The starting design was an antibody Fv with no settled position on its target, the Ras-associating domain of a Rap guanine nucleotide exchange factor from Caenorhabditis elegans. Its modelled placement was too uncertain for any contact to be assigned. Every structure and binding effect described here was computed, and none was measured.

Target sequence: PEHVLKIYRNDQTFKYLPVYKETSAQNVVQLALQEFNMTAEGSPEWSLCECTVTIDGVIKQRRLPPQMENLAERIALNSRYYLKNNSR

Starting design: VH: EVQLVQSGAEVKKPGESLKISCKGSGYSFTYDGDGWVRQMPGKGLEWMGIIYPPDSDIRYSPSFQGQVTISADKSISTAYLQWSSLKASDTAMYYCAREDVGDDGHNSFDYWGQGTLVTVSS VL: QSVLTQPPSVSGAPGQRVTISCTGSSSNIGSDTYVHWYQQLPGTAPKLLIYGNNQRPSGVPDRFSGSKSGTSASLAITGLQSEDEADYYCQSFDIILDTGVFGGGTKLTVL

This is the structural model for those sequences.
Amino acid sequence: PEHVLKIYRNDQTFKYLPVYKETSAQNVVQLALQEFNMTAEGSPEWSLCECTVTIDGVIKQRRLPPQMENLAERIALNSRYYLKNNSR
Amino acid sequence: EVQLVQSGAEVKKPGESLKISCKGSGYSFTYDGDGWVRQMPGKGLEWMGIIYPPDSDIRYSPSFQGQVTISADKSISTAYLQWSSLKASDTAMYYCAREDVGDDGHNSFDYWGQGTLVTVSS
Amino acid sequence: QSVLTQPPSVSGAPGQRVTISCTGSSSNIGSDTYVHWYQQLPGTAPKLLIYGNNQRPSGVPDRFSGSKSGTSASLAITGLQSEDEADYYCQSFDIILDTGVFGGGTKLTVL
Repeated sequence: PEHVLKIYRNDQTFKYLPVYKETSAQNVVQLALQEFNMTAEGSPEWSLCECTVTIDGVIKQRRLPPQMENLAERIALNSRYYLKNNSR
Repeated sequence: EVQLVQSGAEVKKPGESLKISCKGSGYSFTYDGDGWVRQMPGKGLEWMGIIYPPDSDIRYSPSFQGQVTISADKSISTAYLQWSSLKASDTAMYYCAREDVGDDGHNSFDYWGQGTLVTVSS
Repeated sequence: QSVLTQPPSVSGAPGQRVTISCTGSSSNIGSDTYVHWYQQLPGTAPKLLIYGNNQRPSGVPDRFSGSKSGTSASLAITGLQSEDEADYYCQSFDIILDTGVFGGGTKLTVL
């Protein structure tokens, strides 16, 4: 794998996922659910969220489009990718 | 099968440097965390810091930030804890432990090294 | 001063139930965090006893159990045996510090 993604949950646990440049955000969700042993949760109910902490400590969140690729190179400085439930 | 083997006991004088090691086997060292825990004589466990090798994410407890350096060499599955200038108050048992990142372990320390006793006296 | 507060000692007779408390704050024991427990027998390294609030690793007897409520956690030991005499530590992850934190430890004496 050409890249390693770090995917967090709200409890601040995380997993490292080896990915390719072509791996989509939807594929990352599926891999993350498997790594977190959450396969019973259902993949369509989850998404990746890019969470950024600004210099003054404000947290900004953005849900990624499922088709977005090249995530290791796209992540903003001071940001983390989180696995988030769509209903919350 | 999972093992963490630490370097042997050390007897040092104040002001000397020291680097102790923790070699992991039987698991994917590259993806799991390697944490360090201090236990002063007759006292409880203190969380010192941890390294996550894939991105060299190192986190120190505030009490240990700037007091020790944590590092790893992935090629030999070994983590290190080091001091540039030891103090008598560094006399303690030092444990390394694996933080379970690759399983459903919720950041627990599921396997521990045997400990390295460091004695610092003049 | 440990970040998580445990009683310094507890005691019980063989066969009895004892509990060990662990009190923190919302940043280290809350709805999004997990509490782990370690047993340290005299002269040995700590050993994982309970993880993820209430789960037992393979080989840990079911007389050990854990729970979490609010900003506190509890380890329960039923059917107390002399071999349970040890120090017990709670641990969690502080989501503000991004680091682990331990309780001060509890010495269990079997009478």

HC and LC mark the binder's heavy and light chains. Numbering runs sequentially along each chain and follows no antibody scheme.

## Mutant 1: HC Y31R

HC Y31R replaced a CDR-H1 tyrosine, whose partners were unknown, with a flexible, positively charged arginine. The mutant underperformed the starting design in silico and was dropped. Its placement remained uncertain, so no contact explained the loss.

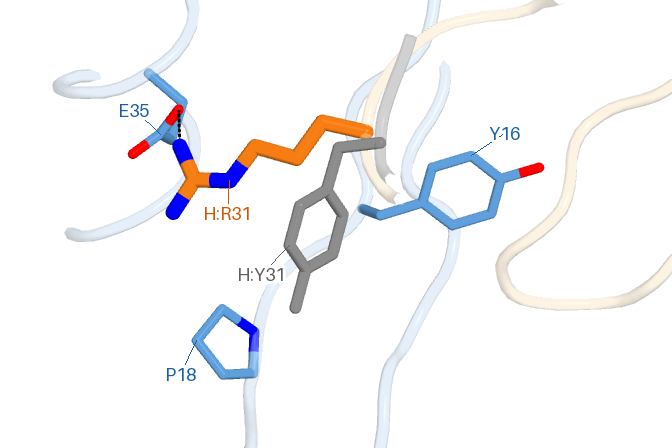
HC Y31R is shown near target Tyr16, Pro18 and Glu35, with the old side chain gray, the new one orange and target residues blue. Throughout, dashed lines are the polar contacts of just the one model drawn; some don't hold up in repeat predictions, and the text doesn't count them.

## Mutant 2: HC D55F and R59A

HC D55F and R59A exchanged two charged CDR-H2 residues, neither with an assigned contact, for an aromatic ring and a methyl group. The pair came out behind in the prediction. No reliable binding mode emerged, and neither substitution could be blamed alone.

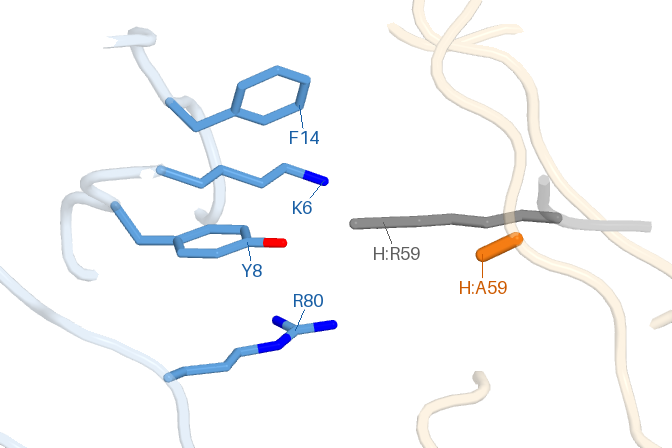
HC R59A is shown with target Lys6, Tyr8, Phe14 and Arg80.

## Mutant 3: HC D57E and D103K

HC D57E lengthened an acid in CDR-H2, while HC D103K reversed a charge in CDR-H3. Neither aspartate had a known partner. Predicted binding was about the same, and the starting design remained the working design. The Fv still lacked a clear position.

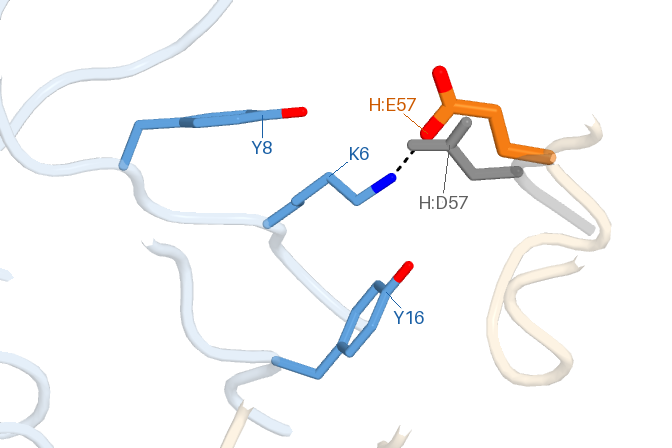
HC D57E appears with target Lys6, Tyr8 and Tyr16.

## Mutant 4: HC D57E

HC D57E was next made alone, adding one methylene to the same unplaced aspartate. This mutant was expected to be a weaker binder. Its contacts were unresolved, although comparison with the previous mutant suggested that HC D103K had offset a cost of the glutamate.

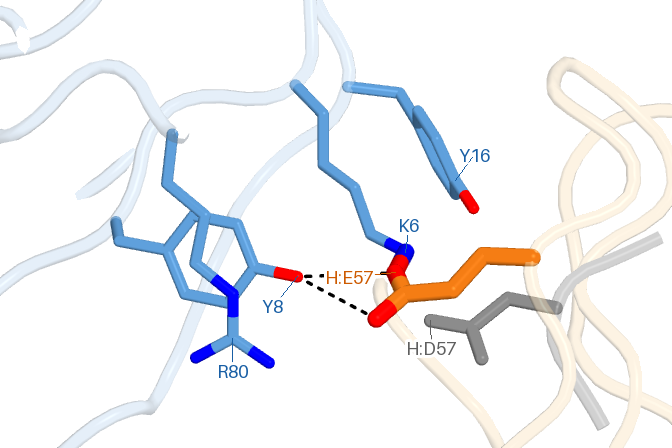
HC D57E appears with target Lys6, Tyr8, Tyr16 and Arg80.

## Mutant 5: HC N107L

HC N107L replaced a CDR-H3 asparagine of undefined contacts with a similarly sized hydrophobic residue. The mutant came out level in the prediction and was not kept. The leucine could be placed against target Thr13, but that contact brought no evident advantage.

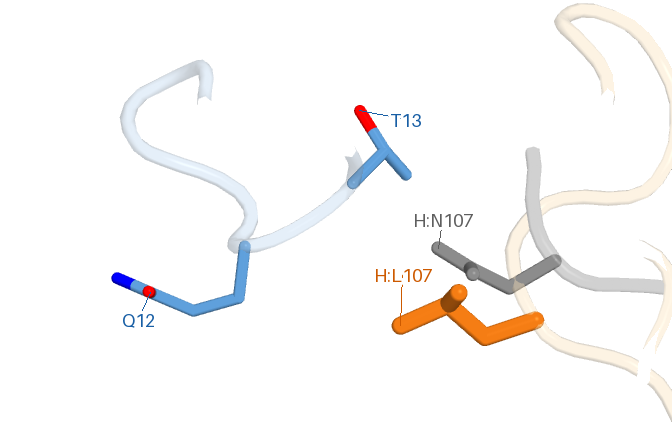
HC N107L is drawn beside target Gln12 and Thr13.

## Mutant 6: HC D55M and N107T

HC D55M removed a CDR-H2 charge, and HC N107T put a branched alcohol in CDR-H3, both at positions without established partners in the working design. Together they underperformed in silico. The complex was too uncertain to show why.

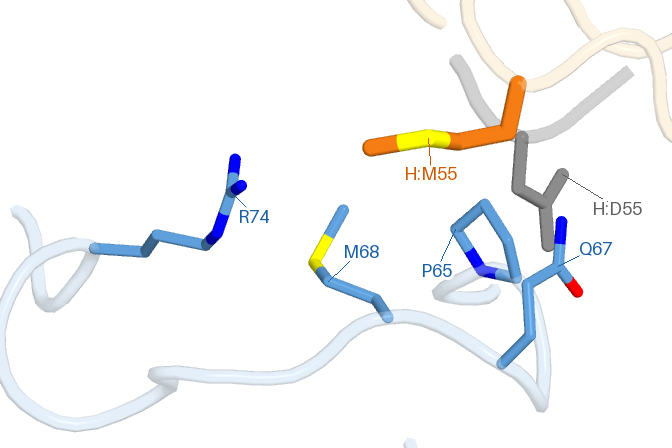
HC D55M is shown with target Pro65, Gln67, Met68 and Arg74, with the old binder superimposed on the new pose.

## Mutant 7: HC N107R

HC N107R gave the unplaced CDR-H3 asparagine's position a longer reach and a positive charge. The prediction was essentially unchanged, and the substitution was set aside. Arginine here did not settle the Fv on the target.

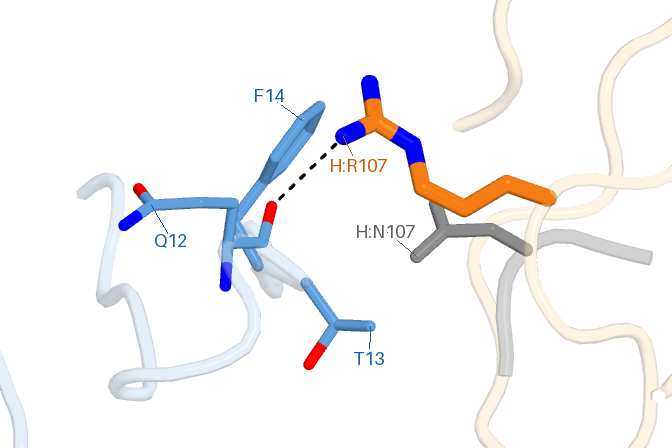
HC N107R is drawn with target Gln12, Thr13 and Phe14.

## Mutant 8: HC D55N

HC D55N neutralized the aspartate, still without known contacts, while nearly preserving its shape. The mutant came out behind in the prediction. With no dependable geometry, the cause was uncertain, but every substitution of HC Asp55 so far had accompanied a loss, hinting that its charge mattered.

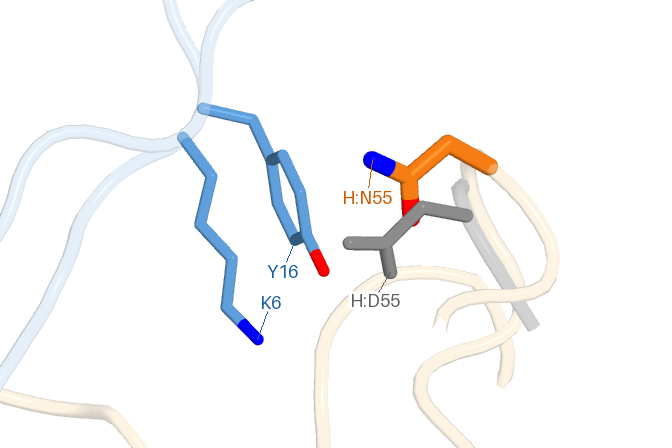
HC D55N is shown beside target Lys6 and Tyr16.

## Mutant 9: HC P54I and R59I

HC P54I and R59I put isoleucines in place of a rigid proline and a charged arginine in CDR-H2, neither with a defined partner. The result was expected to be a weaker binder. Its position stayed unresolved, and the two effects could not be separated.

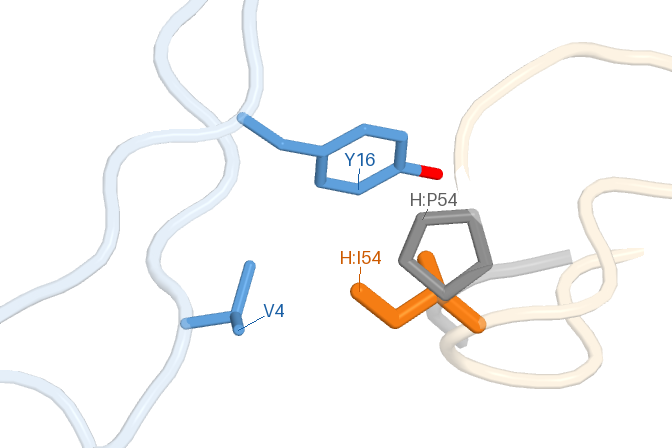
HC P54I appears with target Val4 and Tyr16.

## Mutant 10: LC D32R

LC D32R reversed the charge of a CDR-L1 aspartate that had no assignable contacts. The mutant outperformed the starting design in silico by a wide margin and became the working design.

The Fv now had a defined position, with LC Arg32 resting against the target loop residues Asn10 and Asp11. The original aspartate may have been repelled by target Asp11, so removing its negative charge was a plausible source of the gain. No salt bridge was assigned to the arginine, and the gain came despite the nearby positive charge of target Arg88.

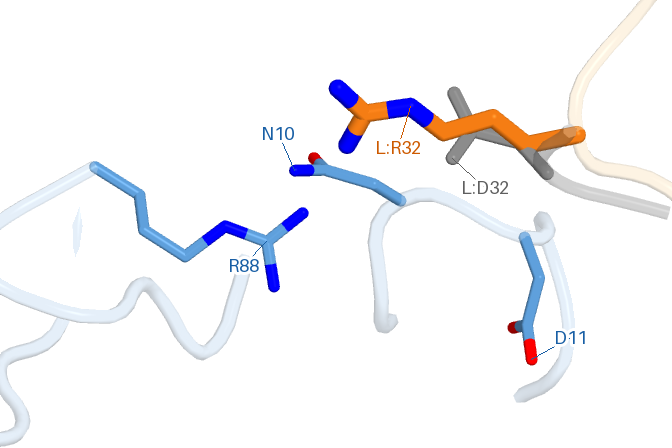
LC D32R is shown with target Asn10, Asp11 and Arg88.

## Mutant 11: HC P54F and V101L

HC P54F and V101L enlarged two interface residues. HC Pro54 had lain against target Tyr16, while HC Val101 had touched target Phe14 and made a backbone hydrogen bond to target Lys15. The mutant came out far behind in the prediction and was discarded. The defined binding mode disappeared, perhaps because one or both larger side chains could not fit against this target strand.

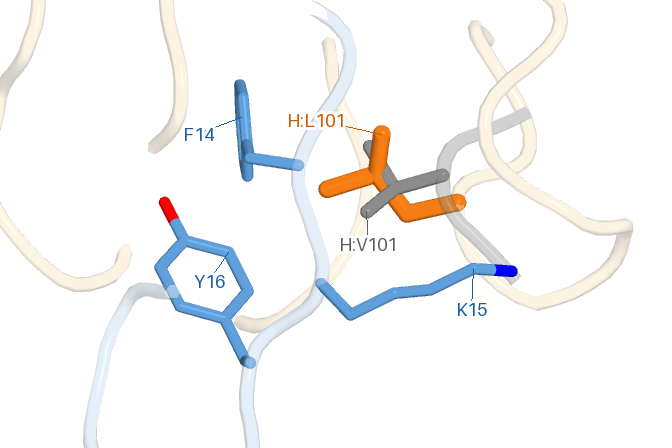
HC V101L is drawn with target Phe14, Lys15 and Tyr16.

## Mutant 12: HC P54V and D104T

HC P54V replaced the proline that met target Tyr16, and HC D104T neutralized a CDR-H3 aspartate with no lasting target contact. This mutant was expected to be a stronger binder, and both substitutions entered the working design.

HC Val54 kept the contact with target Tyr16 and also reached target Val4, whereas HC Thr104 found no steady partner. A compact hydrophobic side chain plausibly suited that patch. The threonine could also have helped through charge or loop shape, so the credit belonged to the pair.

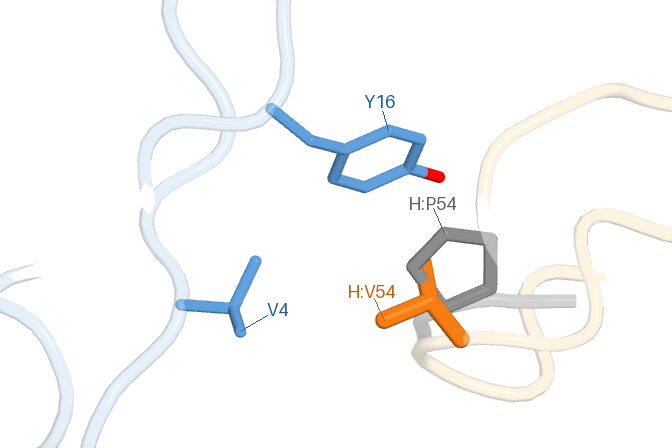
HC P54V is shown beside target Val4 and Tyr16.

## Mutant 13: HC V54H and D57Y

HC V54H placed a polar ring where valine had met target Val4 and Tyr16, and HC D57Y removed an aspartate that formed a salt bridge with target Lys6. The pair underperformed heavily in silico. The Fv could no longer be placed reliably. Crowding at the hydrophobic patch, loss of the charge pair, or both could have been responsible.

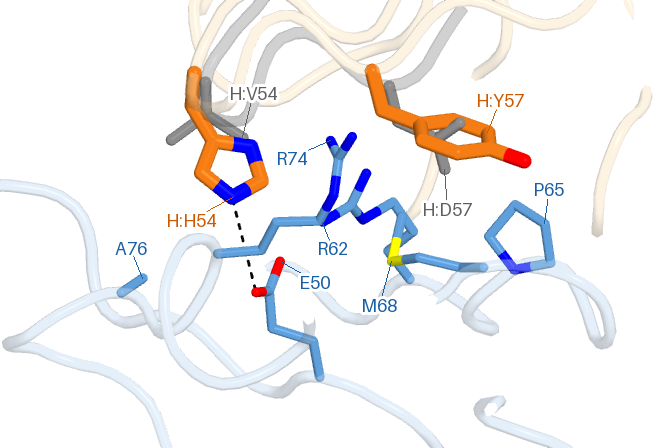
HC V54H and D57Y appear with target Glu50, Arg62, Pro65, Met68, Arg74 and Ala76, with the old binder overlaid on the new pose.

## Mutant 14: LC Y34N

LC Y34N shortened a CDR-L1 tyrosine that had hydrogen-bonded to target Asp11 and lain against both it and target Thr13. Predicted binding hardly moved, and tyrosine was retained.

The asparagine kept the hydrogen bond but lost the ring's packing. LC Thr33 replaced LC Arg32 against target Asp11, HC His106 settled onto target Thr13, and HC Val54 lost target Val4. These exchanges may have roughly cancelled.

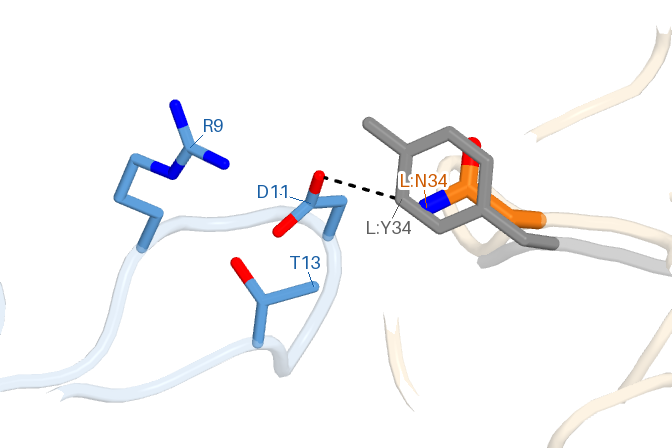
LC Y34N is drawn with target Arg9, Asp11 and Thr13.

## Mutant 15: HC D32Y

HC D32Y put a large aromatic residue in place of a CDR-H1 aspartate with no persistent target contact. The mutant was expected to be a much weaker binder.

The tyrosine found no steady partner either, but packing was lost between HC Val54 and target Val4, HC Val101 and target Tyr16, and LC Arg32 and target Asp11. HC Thr104 gained a backbone hydrogen bond to target Arg9. Such scattered changes suggested that HC Asp32 supported the arrangement of the binding loops.

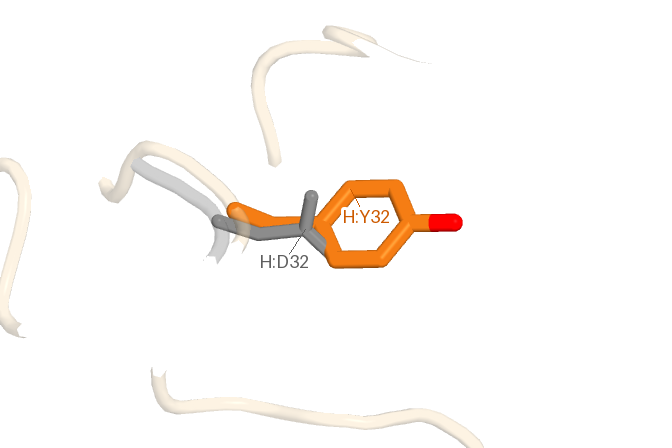
HC D32Y is shown with no target residue near enough to be drawn.

## Mutant 16: HC D55I and H106L

HC D55I and H106L made two polar positions hydrophobic. HC Asp55 had formed a salt bridge with target Lys6 and both hydrogen-bonded to and rested against target Tyr16, while HC His106 had only grazed target Thr13. In the prediction, the mutant came out far behind.

HC Ile55 met target Val4 and Tyr16 without either polar bond, and HC Leu106 remained marginal. Hydrogen bonds from HC Val101 to target Lys15 and from HC Arg59 to target Tyr8 also vanished. New links, including a salt bridge between HC Asp103 and target Lys15, did not compensate. Losing the acid was a likely cause, consistent with HC D55N, although the leucine's share was unknown.

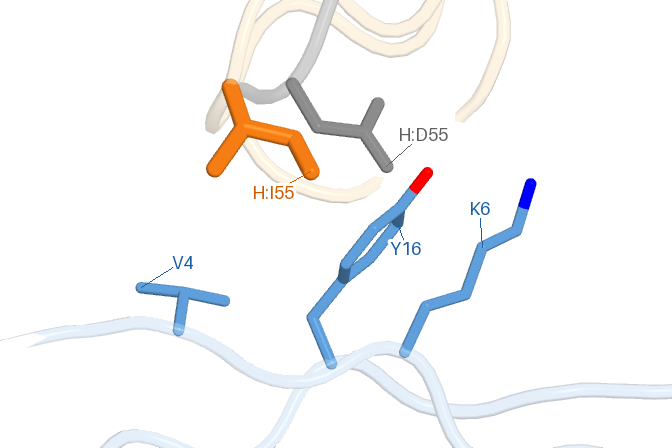
HC D55I appears with target Val4, Lys6 and Tyr16.

## Mutant 17: LC Y34Q

LC Y34Q put a flexible amide in place of the tyrosine that engaged target Asp11 and Thr13. It performed about as well as the working design in silico and was not adopted.

The glutamine held no steady contact. LC Arg32 lost target Asn10, and LC Thr33 and Phe93 lost target Gln12. In exchange, LC Ile95 reached target Gln12 and HC Asp103 hydrogen-bonded to target Asn37. As with asparagine, the interface seemed able to rearrange around the missing ring.

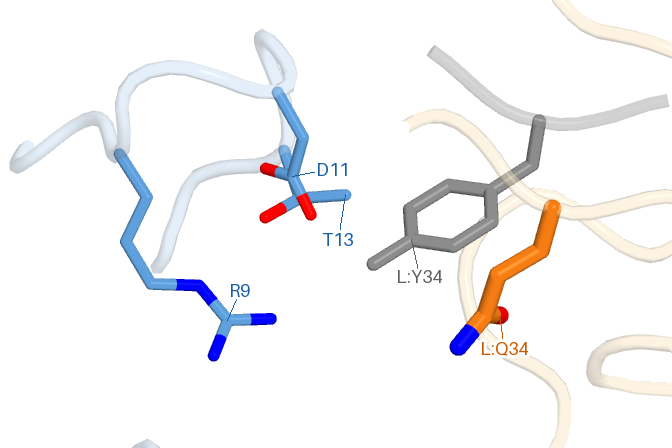
LC Y34Q is shown with target Arg9, Asp11 and Thr13.

## Mutant 18: HC N107R

HC N107R was made again, now in a design where the asparagine brushed target Thr13 and Phe14. The mutant came out ahead in the prediction and became the working design.

HC Arg107 hydrogen-bonded to the backbone of target Gln12 and lay against target Phe14, as suits a long side chain ending in hydrogen-bond donors. HC Asp55 lost its salt bridge to target Lys6, while HC Arg59 lost its hydrogen bond to target Tyr8 but also escaped the like charge of that lysine. Since the same substitution had been neutral in the starting design, its benefit probably depended on an already positioned Fv.

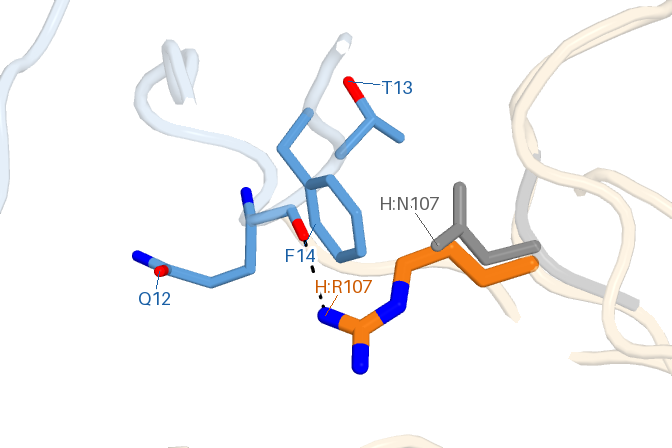
HC N107R appears beside target Gln12, Thr13 and Phe14.

## Mutant 19: LC R32H

LC R32H replaced the arginine lying against target Asn10 and Asp11 with a shorter, mostly neutral histidine. The mutant was expected to bind about equally well, and arginine stayed. Histidine retained only the contact with target Asp11, supporting the inference that removing the original acid mattered more than adding a positive charge.

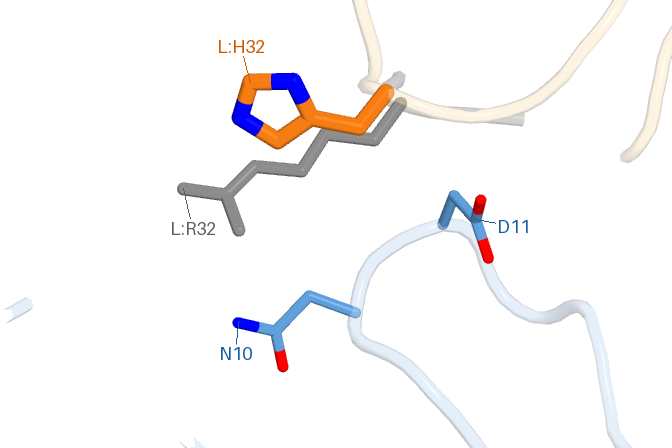
LC R32H is drawn with target Asn10 and Asp11.

## The final design and what the predictions favored

The best design was mutant 18, carrying LC D32R with HC P54V, D104T and N107R. It far outperformed the starting design in silico and had a confidently modelled interface.

Final design: VH: EVQLVQSGAEVKKPGESLKISCKGSGYSFTYDGDGWVRQMPGKGLEWMGIIYPVDSDIRYSPSFQGQVTISADKSISTAYLQWSSLKASDTAMYYCAREDVGDTGHRSFDYWGQGTLVTVSS VL: QSVLTQPPSVSGAPGQRVTISCTGSSSNIGSRTYVHWYQQLPGTAPKLLIYGNNQRPSGVPDRFSGSKSGTSASLAITGLQSEDEADYYCQSFDIILDTGVFGGGTKLTVL

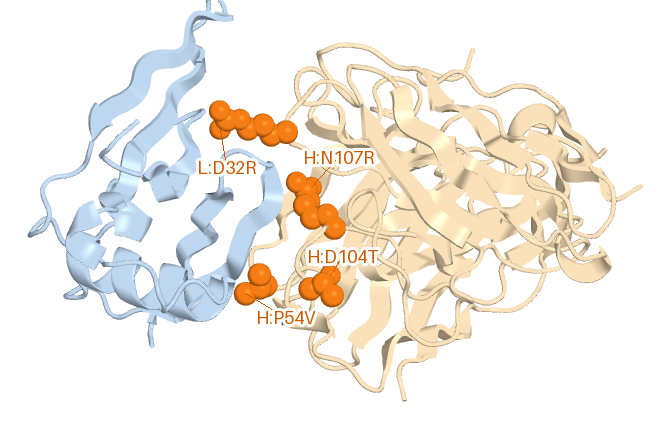
The final complex is shown with the target pale blue, the binder pale orange and the side chains that differ from the start as orange spheres.

The predictions favored a binder that covered the target strand from Gln12 to Tyr16 and the loop just before it. Target Tyr16 was surrounded by HC Tyr31, Tyr52, Val54 and Asp55, and target Phe14 by HC Tyr52, Val101 and Arg107. HC Val101 and Gly102 made backbone hydrogen bonds to target Lys15. LC Arg32, Thr33, Tyr34 and Phe93 covered target Asn10 through Thr13. Salt bridges joined HC Asp57 to target Lys6 and LC Asp98 to target Arg80.

The clearest predicted preference was for a non-acidic residue at LC position 32, opposite target Asp11, where arginine and histidine both served. The predictions also favored aspartates at HC positions 55 and 57 and, once the interface was established, arginine at HC position 107. Compact valine looked best at HC position 54, although every substitution there had a companion. LC position 34 tolerated either amide side chain without gain.

The predictions argued against tyrosine at HC position 32, even though it made no steady target contact, and against arginine at HC position 31. Less certainly, because the substitutions came in pairs, they disfavored side chains larger than valine at HC positions 54 and 101.